# Antibody Fv variants against a DUF1127 domain-containing protein

The target was a DUF1127 domain-containing protein from Rhodobacterales.

Target sequence: MAVTRSNSGLDVVLDAGRSIFHQKRDQIRQALAKRRVYRTTFFELAALTDRDLRDLGIPRSNIKRLALEAAYGL

Starting Fv, numbered sequentially along each chain: VH: EVQLVQSGAEVKKPGASVKVSCKASGYTDTELIIHWVRQAPGQGLEWIGGIDMEEGITIYRRKFQGRVTMTADTSTSTVYMELSSLRSEDTAVYYCARLHARALDYWGQGTLVTVSS VL: DVQVTQSPSSLSASVGDRVTITCRSSQSITSSLRLTSFSWYLHKPGKAPQLLIYETSKRASGVPDRFSGSGSGTDFTLTISSLQPEDFATYYCMQWSQGQFTFGQGTKVEIK

Structure prediction before any mutation:
């Protein structure tokens, strides 16, 4: 049992692999969260009546664009 | 006046898929958004998800993510809900309904889906 | 996740009685597009659900005046001021929030 080897080349490679895995997982989670914001924002605005949208100054044709902006900053 | 007419009853075996249709009529100049709700025997109402007819954008309850697919055919004003990997607990009456004013104001007549061995 | 608790699960009443059904949301959701709405539905066996009340207190078209809704925050109430024979049914509340629906478990109103 090689408990005294803390900075071997194998340990460095294994640590790098774990870091890359966590970065990839986090990127996927962020993308899914933005997609959720897009879909929920779209359906929240689409549920409003034409009168409600008019009172907010939002054309119904702009709902998709506003949902994309909310999710992705476009 | 909006009307929603659904396809007929289905009997399926476990592991199969079912595709239920919902044809809309009587609407004008309104973006049509259809949601699906089911009721299993002896149970309450359960929301499944929704679809925008024109944009095809969908939202699904997390429980059904991966098993449900909703599609729309704008040329026939029809939406479809497909549920895969059926189990006996998917036996239910499935309803489509129109979203308006953050509520479901017009409902289809319901489609009984029975999943049995 | 939002949970909606409806009470009672069932009740027995006579024609002419005043009936009150309540729903409570487990969470308030806050955001710049925080739009939360409650609606109430009547459901009889063999028929599609029927919208009664939307946006907390607005009656849907054709719904009699004896049905009223109220509430704020996390607590919402449906009241039937004088129960009629056609009102024996199961009632559901539903919360709309963040593009999604959550139903209460239902209240069965039965003839005494």
């Amino acid at each position: 049992m090689a408990v005294t080897r803390s900075n071997s080349g194998l340990d460095v490679v294994l640590d790098a692999g774990r870091s890359i895995f966590h970065q990839k997982r986090d990127q996927i989670r962020q993308a899914l969260a933005k997609r959720r914001v897009y879909r929920t924002t779209f359906f929240e605005l689409a549920a409003l009546t034409d009168r409600d949208l008019r009172d907010l100054g939002i054309p119904r044709s702009n709902i998709k664009r506003l949902a994309l902006e909310a999710a992705y900053g476009l | 006046e909006v009307q929603l007419v659904q396809s007929g009853a289905e009997v399926k075996k476990p592991g199969a898929s079912v595709k239920v249709s919902c044809k809309a009529s009587g609407y004008t100049d309104t973006e049509l958004i259809i949601h699906w709700v089911r009721q299993a025997p002896g149970q309450g109402l359960e929301w499944i998800g929704g679809i925008d007819m024109e944009e095809g954008i969908t939202i699904y309850r997390r429980k059904f993510q991966g098993r449900v697919t909703m599609t729309a055919d704008t040329s026939t004003s029809t939406v479809y809900m497909e549920l895969s990997s059926l189990r006996s607990e998917d036996t239910a009456v499935y309803y489509c309904a129109r979203l308006h004013a953050r509520a479901l104001d017009y409902w289809g007549q319901g489609t009984l889906v029975t999943v049995s061995s | 996740d939002v949970q909606v608790t409806q009470s009672p699960s069932s009740l027995s009443a006579s024609v002419g009685d005043r009936v009150t059904i309540t729903c409570r949301s487990s969470q308030s959701i806050t955001s710049s597009l925080r739009l939360t709405s409650f609606s109430w539905y009547l459901h009889k066996p063999g028929k599609a659900p029927q919208l009664l009340i939307y946006e907390t207190s607005k009656r849907a078209s054709g719904v009699p005046d004896r049905f009223s809704g109220s509430g704020s925050g996390t607590d919402f109430t449906l009241t039937i001021s004088s129960l009629q024979p056609e009102d024996f049914a199961t009632y559901y509340c539903m919360q709309w929030s963040q593009g999604q629906f959550t139903f209460g478990q239902g209240t069965k109103v039965e003839i005494k």

All structures and effects on binding described here were computed, and none was tested by experiment.

## VH p.Ile33Phe

In the presence of VH p.Ile33Phe, predicted binding appeared diminished relative to the starting Fv, which remained the baseline. In CDR-H1, Ile33 had rested against target Phe43 and Ala46, on one face of a helix. With phenylalanine, the complex could not be modelled reliably, so the new contacts were unknown. The rigid ring may have needed more room than this part of the helix allowed.

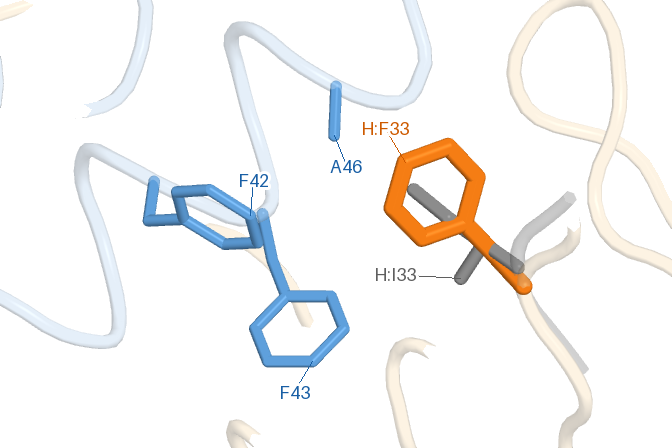
VH p.Ile33Phe, with the old side chain in gray, the new one in orange and target Phe42, Phe43 and Ala46 in blue. These views use one predicted model apiece and draw its polar contacts as dashes; a bond that most other predictions lack is treated as absent in the text.

## VH p.Ile59Trp

The VH p.Ile59Trp candidate's computed affinity probably sank below the baseline. Ile59, in CDR-H2, had lain against target Thr40 and Phe43, whereas the tryptophan candidate had no dependable binding pose. An indole is much wider than an isoleucine side chain and plausibly crowded the helix. Isoleucine was kept.

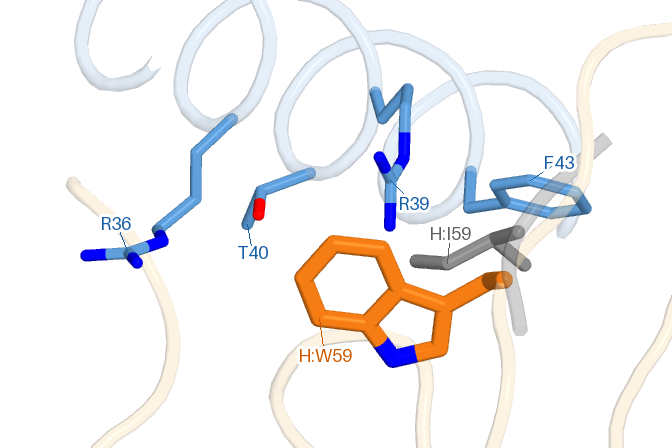
VH p.Ile59Trp beside target Arg36, Arg39, Thr40 and Phe43.

## VL p.Leu35Phe

With VL p.Leu35Phe in place, the binder was predicted to outperform the baseline. Leucine at this CDR-L1 position had only grazed target Glu44. Phenylalanine packed against that residue and also reached target Leu48 and Leu56. Exposed leucines offer a good nonpolar surface for an aromatic ring, and covering them probably accounted for the gain. This candidate became the baseline.

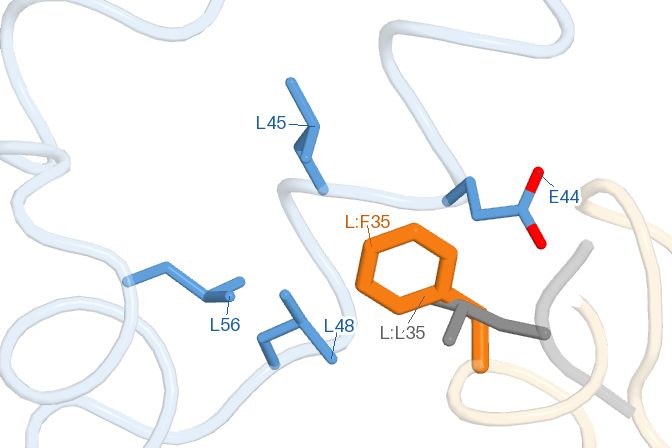
VL p.Leu35Phe with target Glu44, Leu45, Leu48 and Leu56.

## VH p.His35Met

In the model, VH p.His35Met rendered the binder stickier toward the target. The CDR-H1 histidine had made only marginal contact with target Phe43, while methionine settled against the ring. A flexible, nonpolar side chain may have suited this aromatic neighborhood better than an imidazole, which needs hydrogen-bonding partners when buried. The mutation was carried forward alongside VL Phe35.

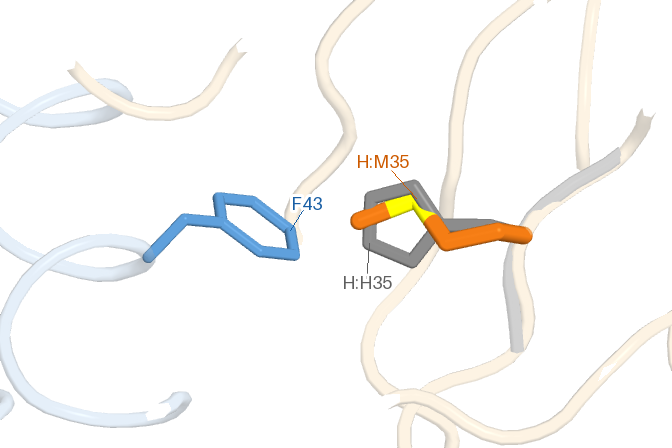
VH p.His35Met and target Phe43.

## VL p.Gly99Lys

For VL p.Gly99Lys, the prediction was a large reduction in binding. Gly99, in CDR-L3, had lightly brushed target Thr40, Phe43 and Glu44. Although lysine could in principle pair with that glutamate, no reliable arrangement of the complex emerged. The loop probably ran too near the helix to house a long, charged side chain, and the baseline stood.

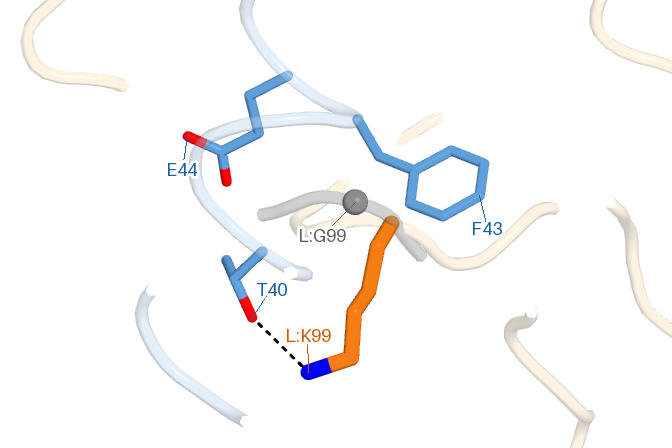
VL p.Gly99Lys near target Thr40, Phe43 and Glu44.

## VH p.Glu31Ile

In terms of predicted binding, the VH p.Glu31Ile candidate was impaired. Glu31 of CDR-H1 had been at the edge of contact with target Phe42, Ala46 and Arg60. Isoleucine leaned on Arg60, but elsewhere VH Glu55 lost its packing against target Phe42. That loss, or the removal of a negative charge near the arginine, may have outweighed the new contact. Glutamate was retained.

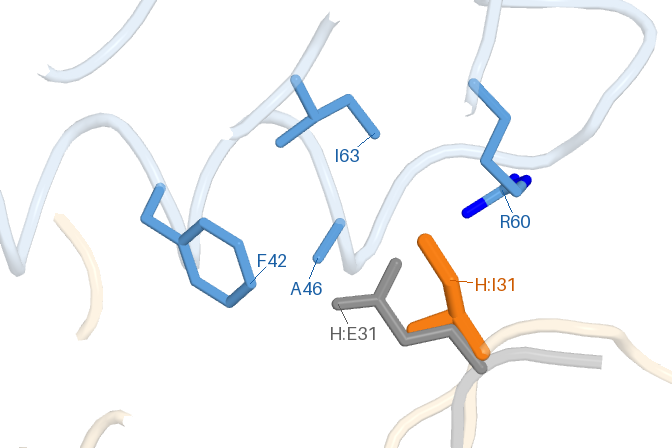
VH p.Glu31Ile with target Phe42, Ala46, Arg60 and Ile63.

## VH p.Ile57Tyr

In the presence of VH p.Ile57Tyr, modelled binding appeared sharply diminished. Ile57 of CDR-H2 had nestled among three aromatic target residues, Tyr38, Phe42 and Phe43. The tyrosine candidate could not be placed on the target with confidence. A cluster that accommodated a compact aliphatic group probably lacked room for another ring and its hydroxyl. The mutation was dropped.

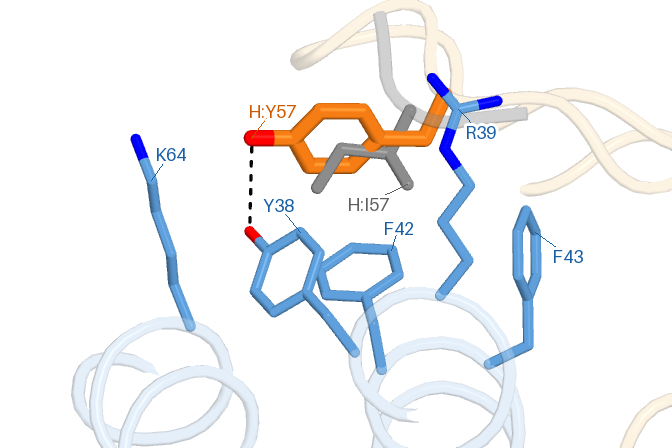
VH p.Ile57Tyr among target Tyr38, Arg39, Phe42, Phe43 and Lys64.

## VH p.Glu55Ile

The VH p.Glu55Ile candidate's predicted affinity probably stayed level with the baseline. In CDR-H2, Glu55 had packed against target Phe42 and Lys64 and formed a salt bridge with the lysine. Isoleucine kept only the Phe42 contact. Meanwhile, VH Ile57 gained packing against target Arg39, and the VH Tyr60 backbone formed a hydrogen bond to target Arg36. These additions may have offset the lost ion pair. The baseline kept its glutamate.

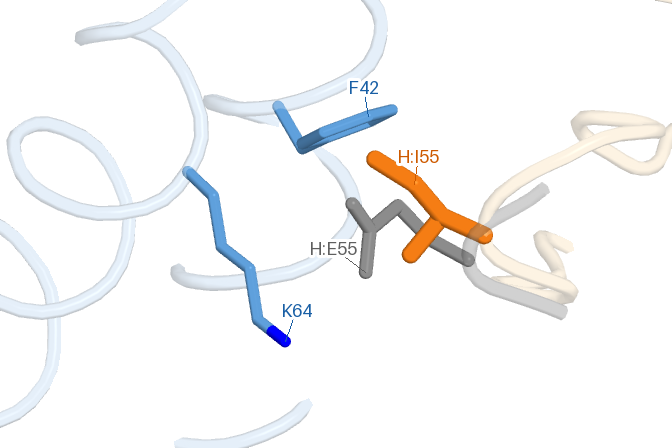
VH p.Glu55Ile beside target Phe42 and Lys64.

## VL p.Phe35His

With VL p.Phe35His in place, the binder was expected to underperform the baseline. Phenylalanine had covered target Glu44, Leu48 and Leu56, but histidine merely skimmed Glu44. VL Trp96 gained a hydrogen bond to that glutamate, while VH Arg102 lost its packing against target Ala47. Like the original leucine, the smaller and more polar ring left both target leucines untouched, suggesting that this position needed both reach and hydrophobicity. Phenylalanine stayed.

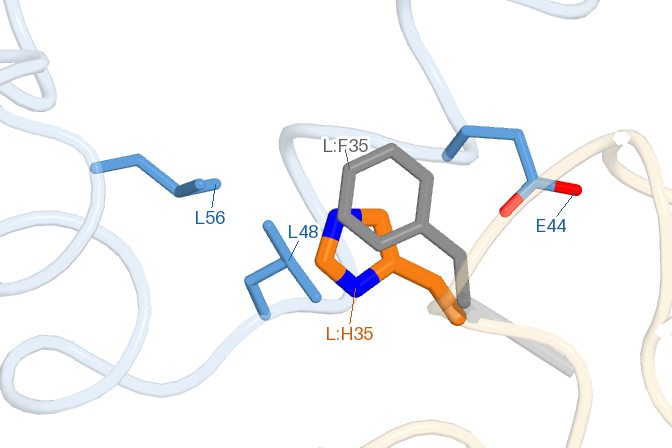
VL p.Phe35His with target Glu44, Leu48 and Leu56.

## VL p.Arg34Ala

As modelled, VL p.Arg34Ala left the binder about as sticky toward the target as before. Neither arginine nor alanine held a steady target contact from this CDR-L1 position, despite lying next to VL Phe35. That was probably why removing a long, charged side chain mattered so little. The mutation was not carried forward.

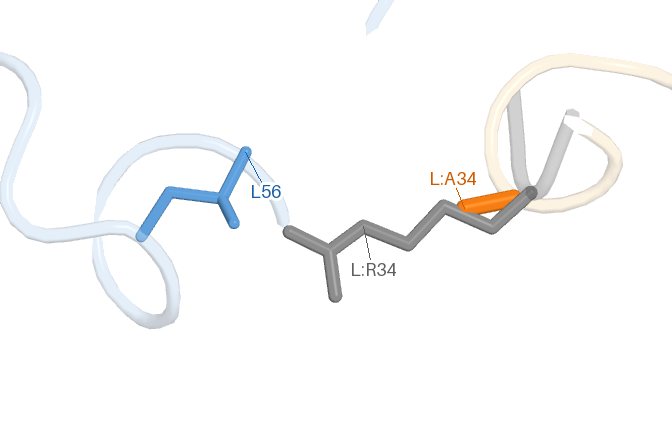
VL p.Arg34Ala and target Leu56.

## VH p.Arg102Trp

The prediction for VH p.Arg102Trp was greatly reduced binding. Arg102 of CDR-H3 had shared a backbone-to-backbone hydrogen bond with target Ala47 and packed against target Ala47 and Leu48, where the helix gave way to a loop. Tryptophan yielded no trustworthy pose. Its rigid double ring may have been unable to follow a surface that the flexible arginine could. The baseline was unchanged.

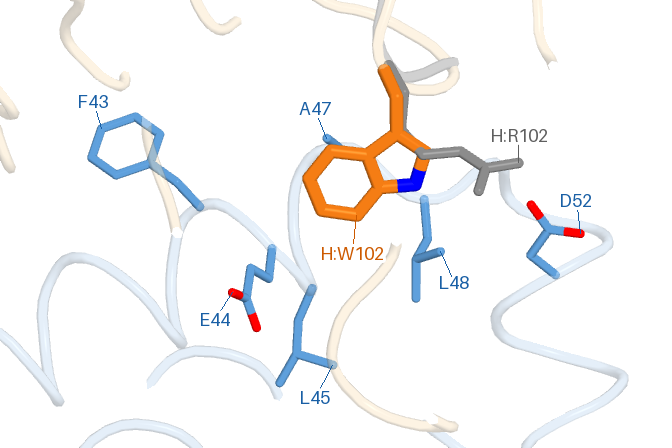
VH p.Arg102Trp with target Phe43, Glu44, Leu45, Ala47, Leu48 and Asp52.

## VH p.Leu99Ile

In computed binding, the VH p.Leu99Ile candidate was severely impaired. Both isomers contacted target Ala47 from CDR-H3. Elsewhere, VH Met35 lost its packing against target Phe43, and VH Asp52 gained contact with the same ring. Branching closer to the backbone may have disturbed the loop, but the contacts did not explain so large a penalty. Leucine was kept.

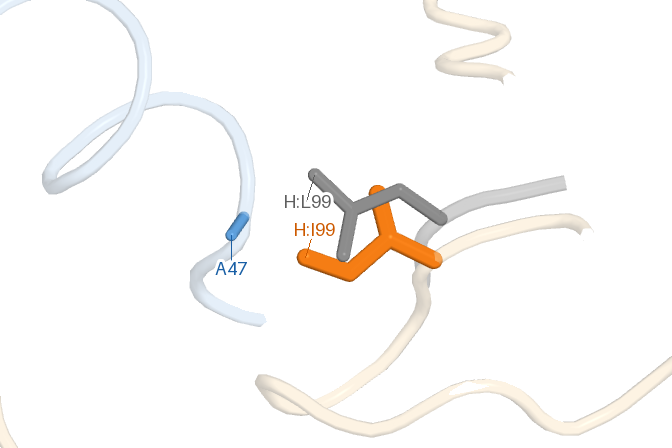
VH p.Leu99Ile beside target Ala47.

## VL p.Gly99Phe

In the presence of VL p.Gly99Phe, predicted binding appeared greatly diminished. Glycine had made glancing contact with target Thr40, Phe43 and Glu44, and its replacement left no convincing model of the complex. A hydrophobic ring thus fared much as the charged lysine had, pointing to size as the likely shared problem. The candidate was set aside.

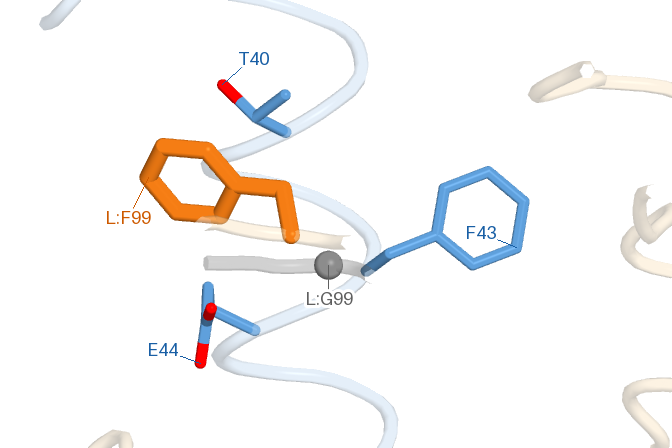
VL p.Gly99Phe near target Thr40, Phe43 and Glu44.

## VL p.Gly99Ala

The VL p.Gly99Ala candidate's computed affinity probably rose above the baseline. Where glycine had scarcely met the helix, alanine packed against target Thr40 and formed a hydrogen bond from its backbone to target Glu44. The gain came even though VH Met35 no longer packed against target Phe43.

A methyl group plausibly filled a gap too small for lysine or phenylalanine. Alanine also allows fewer backbone conformations than glycine, which may have steadied the loop for hydrogen bonding. The mutation joined VL Phe35 and VH Met35 in the baseline.

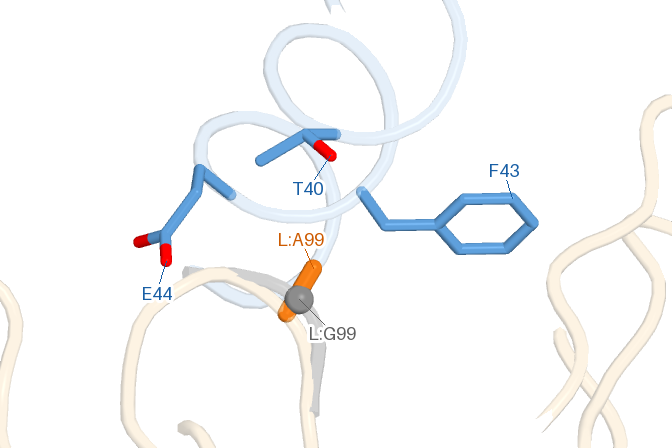
VL p.Gly99Ala near target Thr40, Phe43 and Glu44.

## VH p.Arg102Tyr

With VH p.Arg102Tyr in place, the binder underperformed the baseline in the predictions. Tyrosine preserved the packing against target Ala47 and Leu48, added packing against target Glu44 and hydrogen-bonded to the Glu44 backbone. However, the main-chain hydrogen bond to Ala47 disappeared. Taken with the tryptophan result, this suggested that a ring here shifted CDR-H3 at a cost that extra contacts did not repay. Arginine remained.

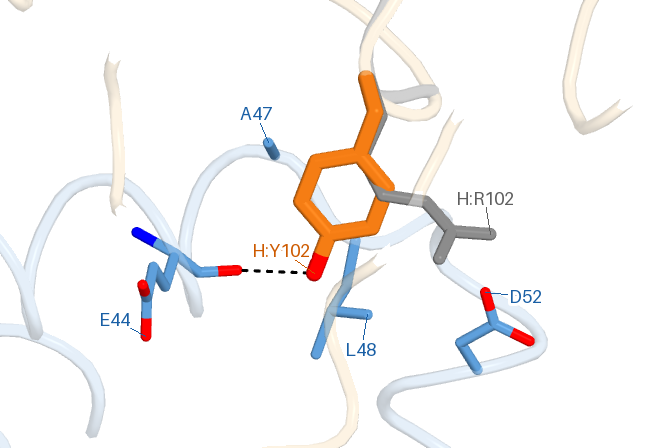
VH p.Arg102Tyr with target Glu44, Ala47, Leu48 and Asp52.

## VH p.Met35His

In the model, VH p.Met35His, which restored the starting residue, rendered the binder less sticky toward the target. Methionine by now only grazed target Phe43, as did the histidine replacing it, and VL Ala99 even gained packing against that ring. The contacts therefore did not explain the decline. Methionine had been favored in both backgrounds, perhaps because it suited the nonpolar surroundings whether or not it pressed directly on Phe43, and it was retained.

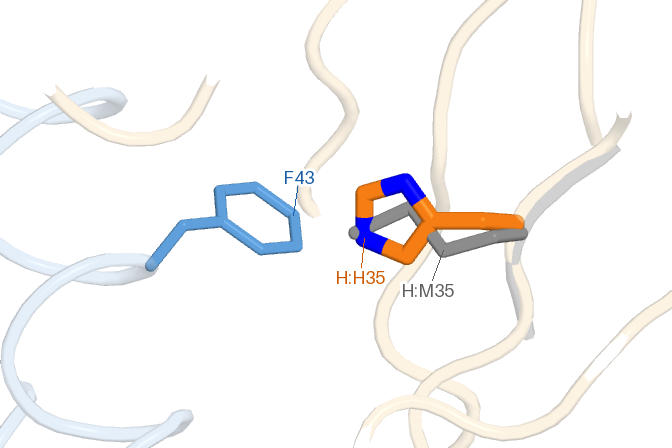
VH p.Met35His and target Phe43.

## VH p.His35Met with VL p.Leu35Phe and VL p.Gly99Ala

The best candidate overall combined these three mutations. Its predicted binding ranked far above that of the starting Fv, although the modelled interface carried only moderate confidence.

Final Fv: VH: EVQLVQSGAEVKKPGASVKVSCKASGYTDTELIIMWVRQAPGQGLEWIGGIDMEEGITIYRRKFQGRVTMTADTSTSTVYMELSSLRSEDTAVYYCARLHARALDYWGQGTLVTVSS VL: DVQVTQSPSSLSASVGDRVTITCRSSQSITSSLRFTSFSWYLHKPGKAPQLLIYETSKRASGVPDRFSGSGSGTDFTLTISSLQPEDFATYYCMQWSQAQFTFGQGTKVEIK

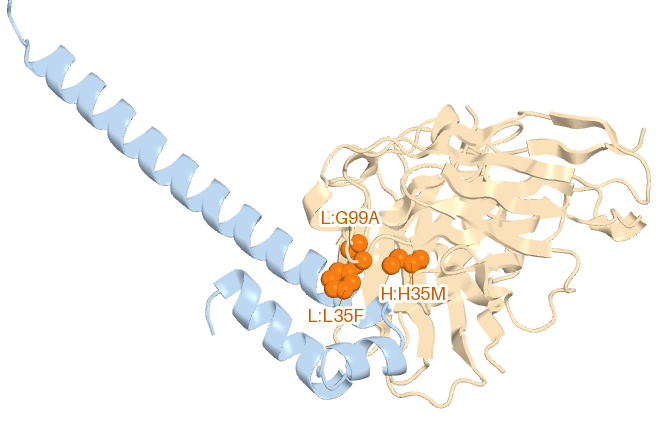
The whole final complex, with the target in pale blue, the binder in pale orange and the side chains that differ from the start as orange spheres.

## What the predictions favored against this target

The modelled interface centered on the target helix running through Tyr38, Phe42, Phe43, Ala46 and Ala47. Along it, the predictions favored compact aliphatic side chains: isoleucine at VH 33, 57 and 59, and leucine at VH 99. Methionine was preferred to histidine at VH 35, and VL Trp96 lay against target Phe43 and Ala47.

Added bulk was favored where it seemed to fill available space. Phenylalanine at VL 35 reached target Leu48 and Leu56, while VL 99 did best with the single methyl of alanine against target Thr40.

Polar recognition rested largely on the binder's backbone. VH Ala101 and Arg102 bonded to the main chain of target Ala47, and VL Gln98 and Ala99 bonded to target Glu44. In the final model, VH Glu31 and Glu55 also formed salt bridges with target Arg60 and Lys64, respectively. Glutamate was preferred to isoleucine at VH 31, whereas VH 55 accepted either, and VL 34 tolerated alanine.

The predictions argued against aromatic replacements at VH 33, 57, 59 and 102, isoleucine at VH 99, histidine at position 35 of either chain, and large side chains at VL 99. Overall, they favored covering the target's nonpolar surface with closely fitting side chains while leaving the backbone hydrogen bonds intact.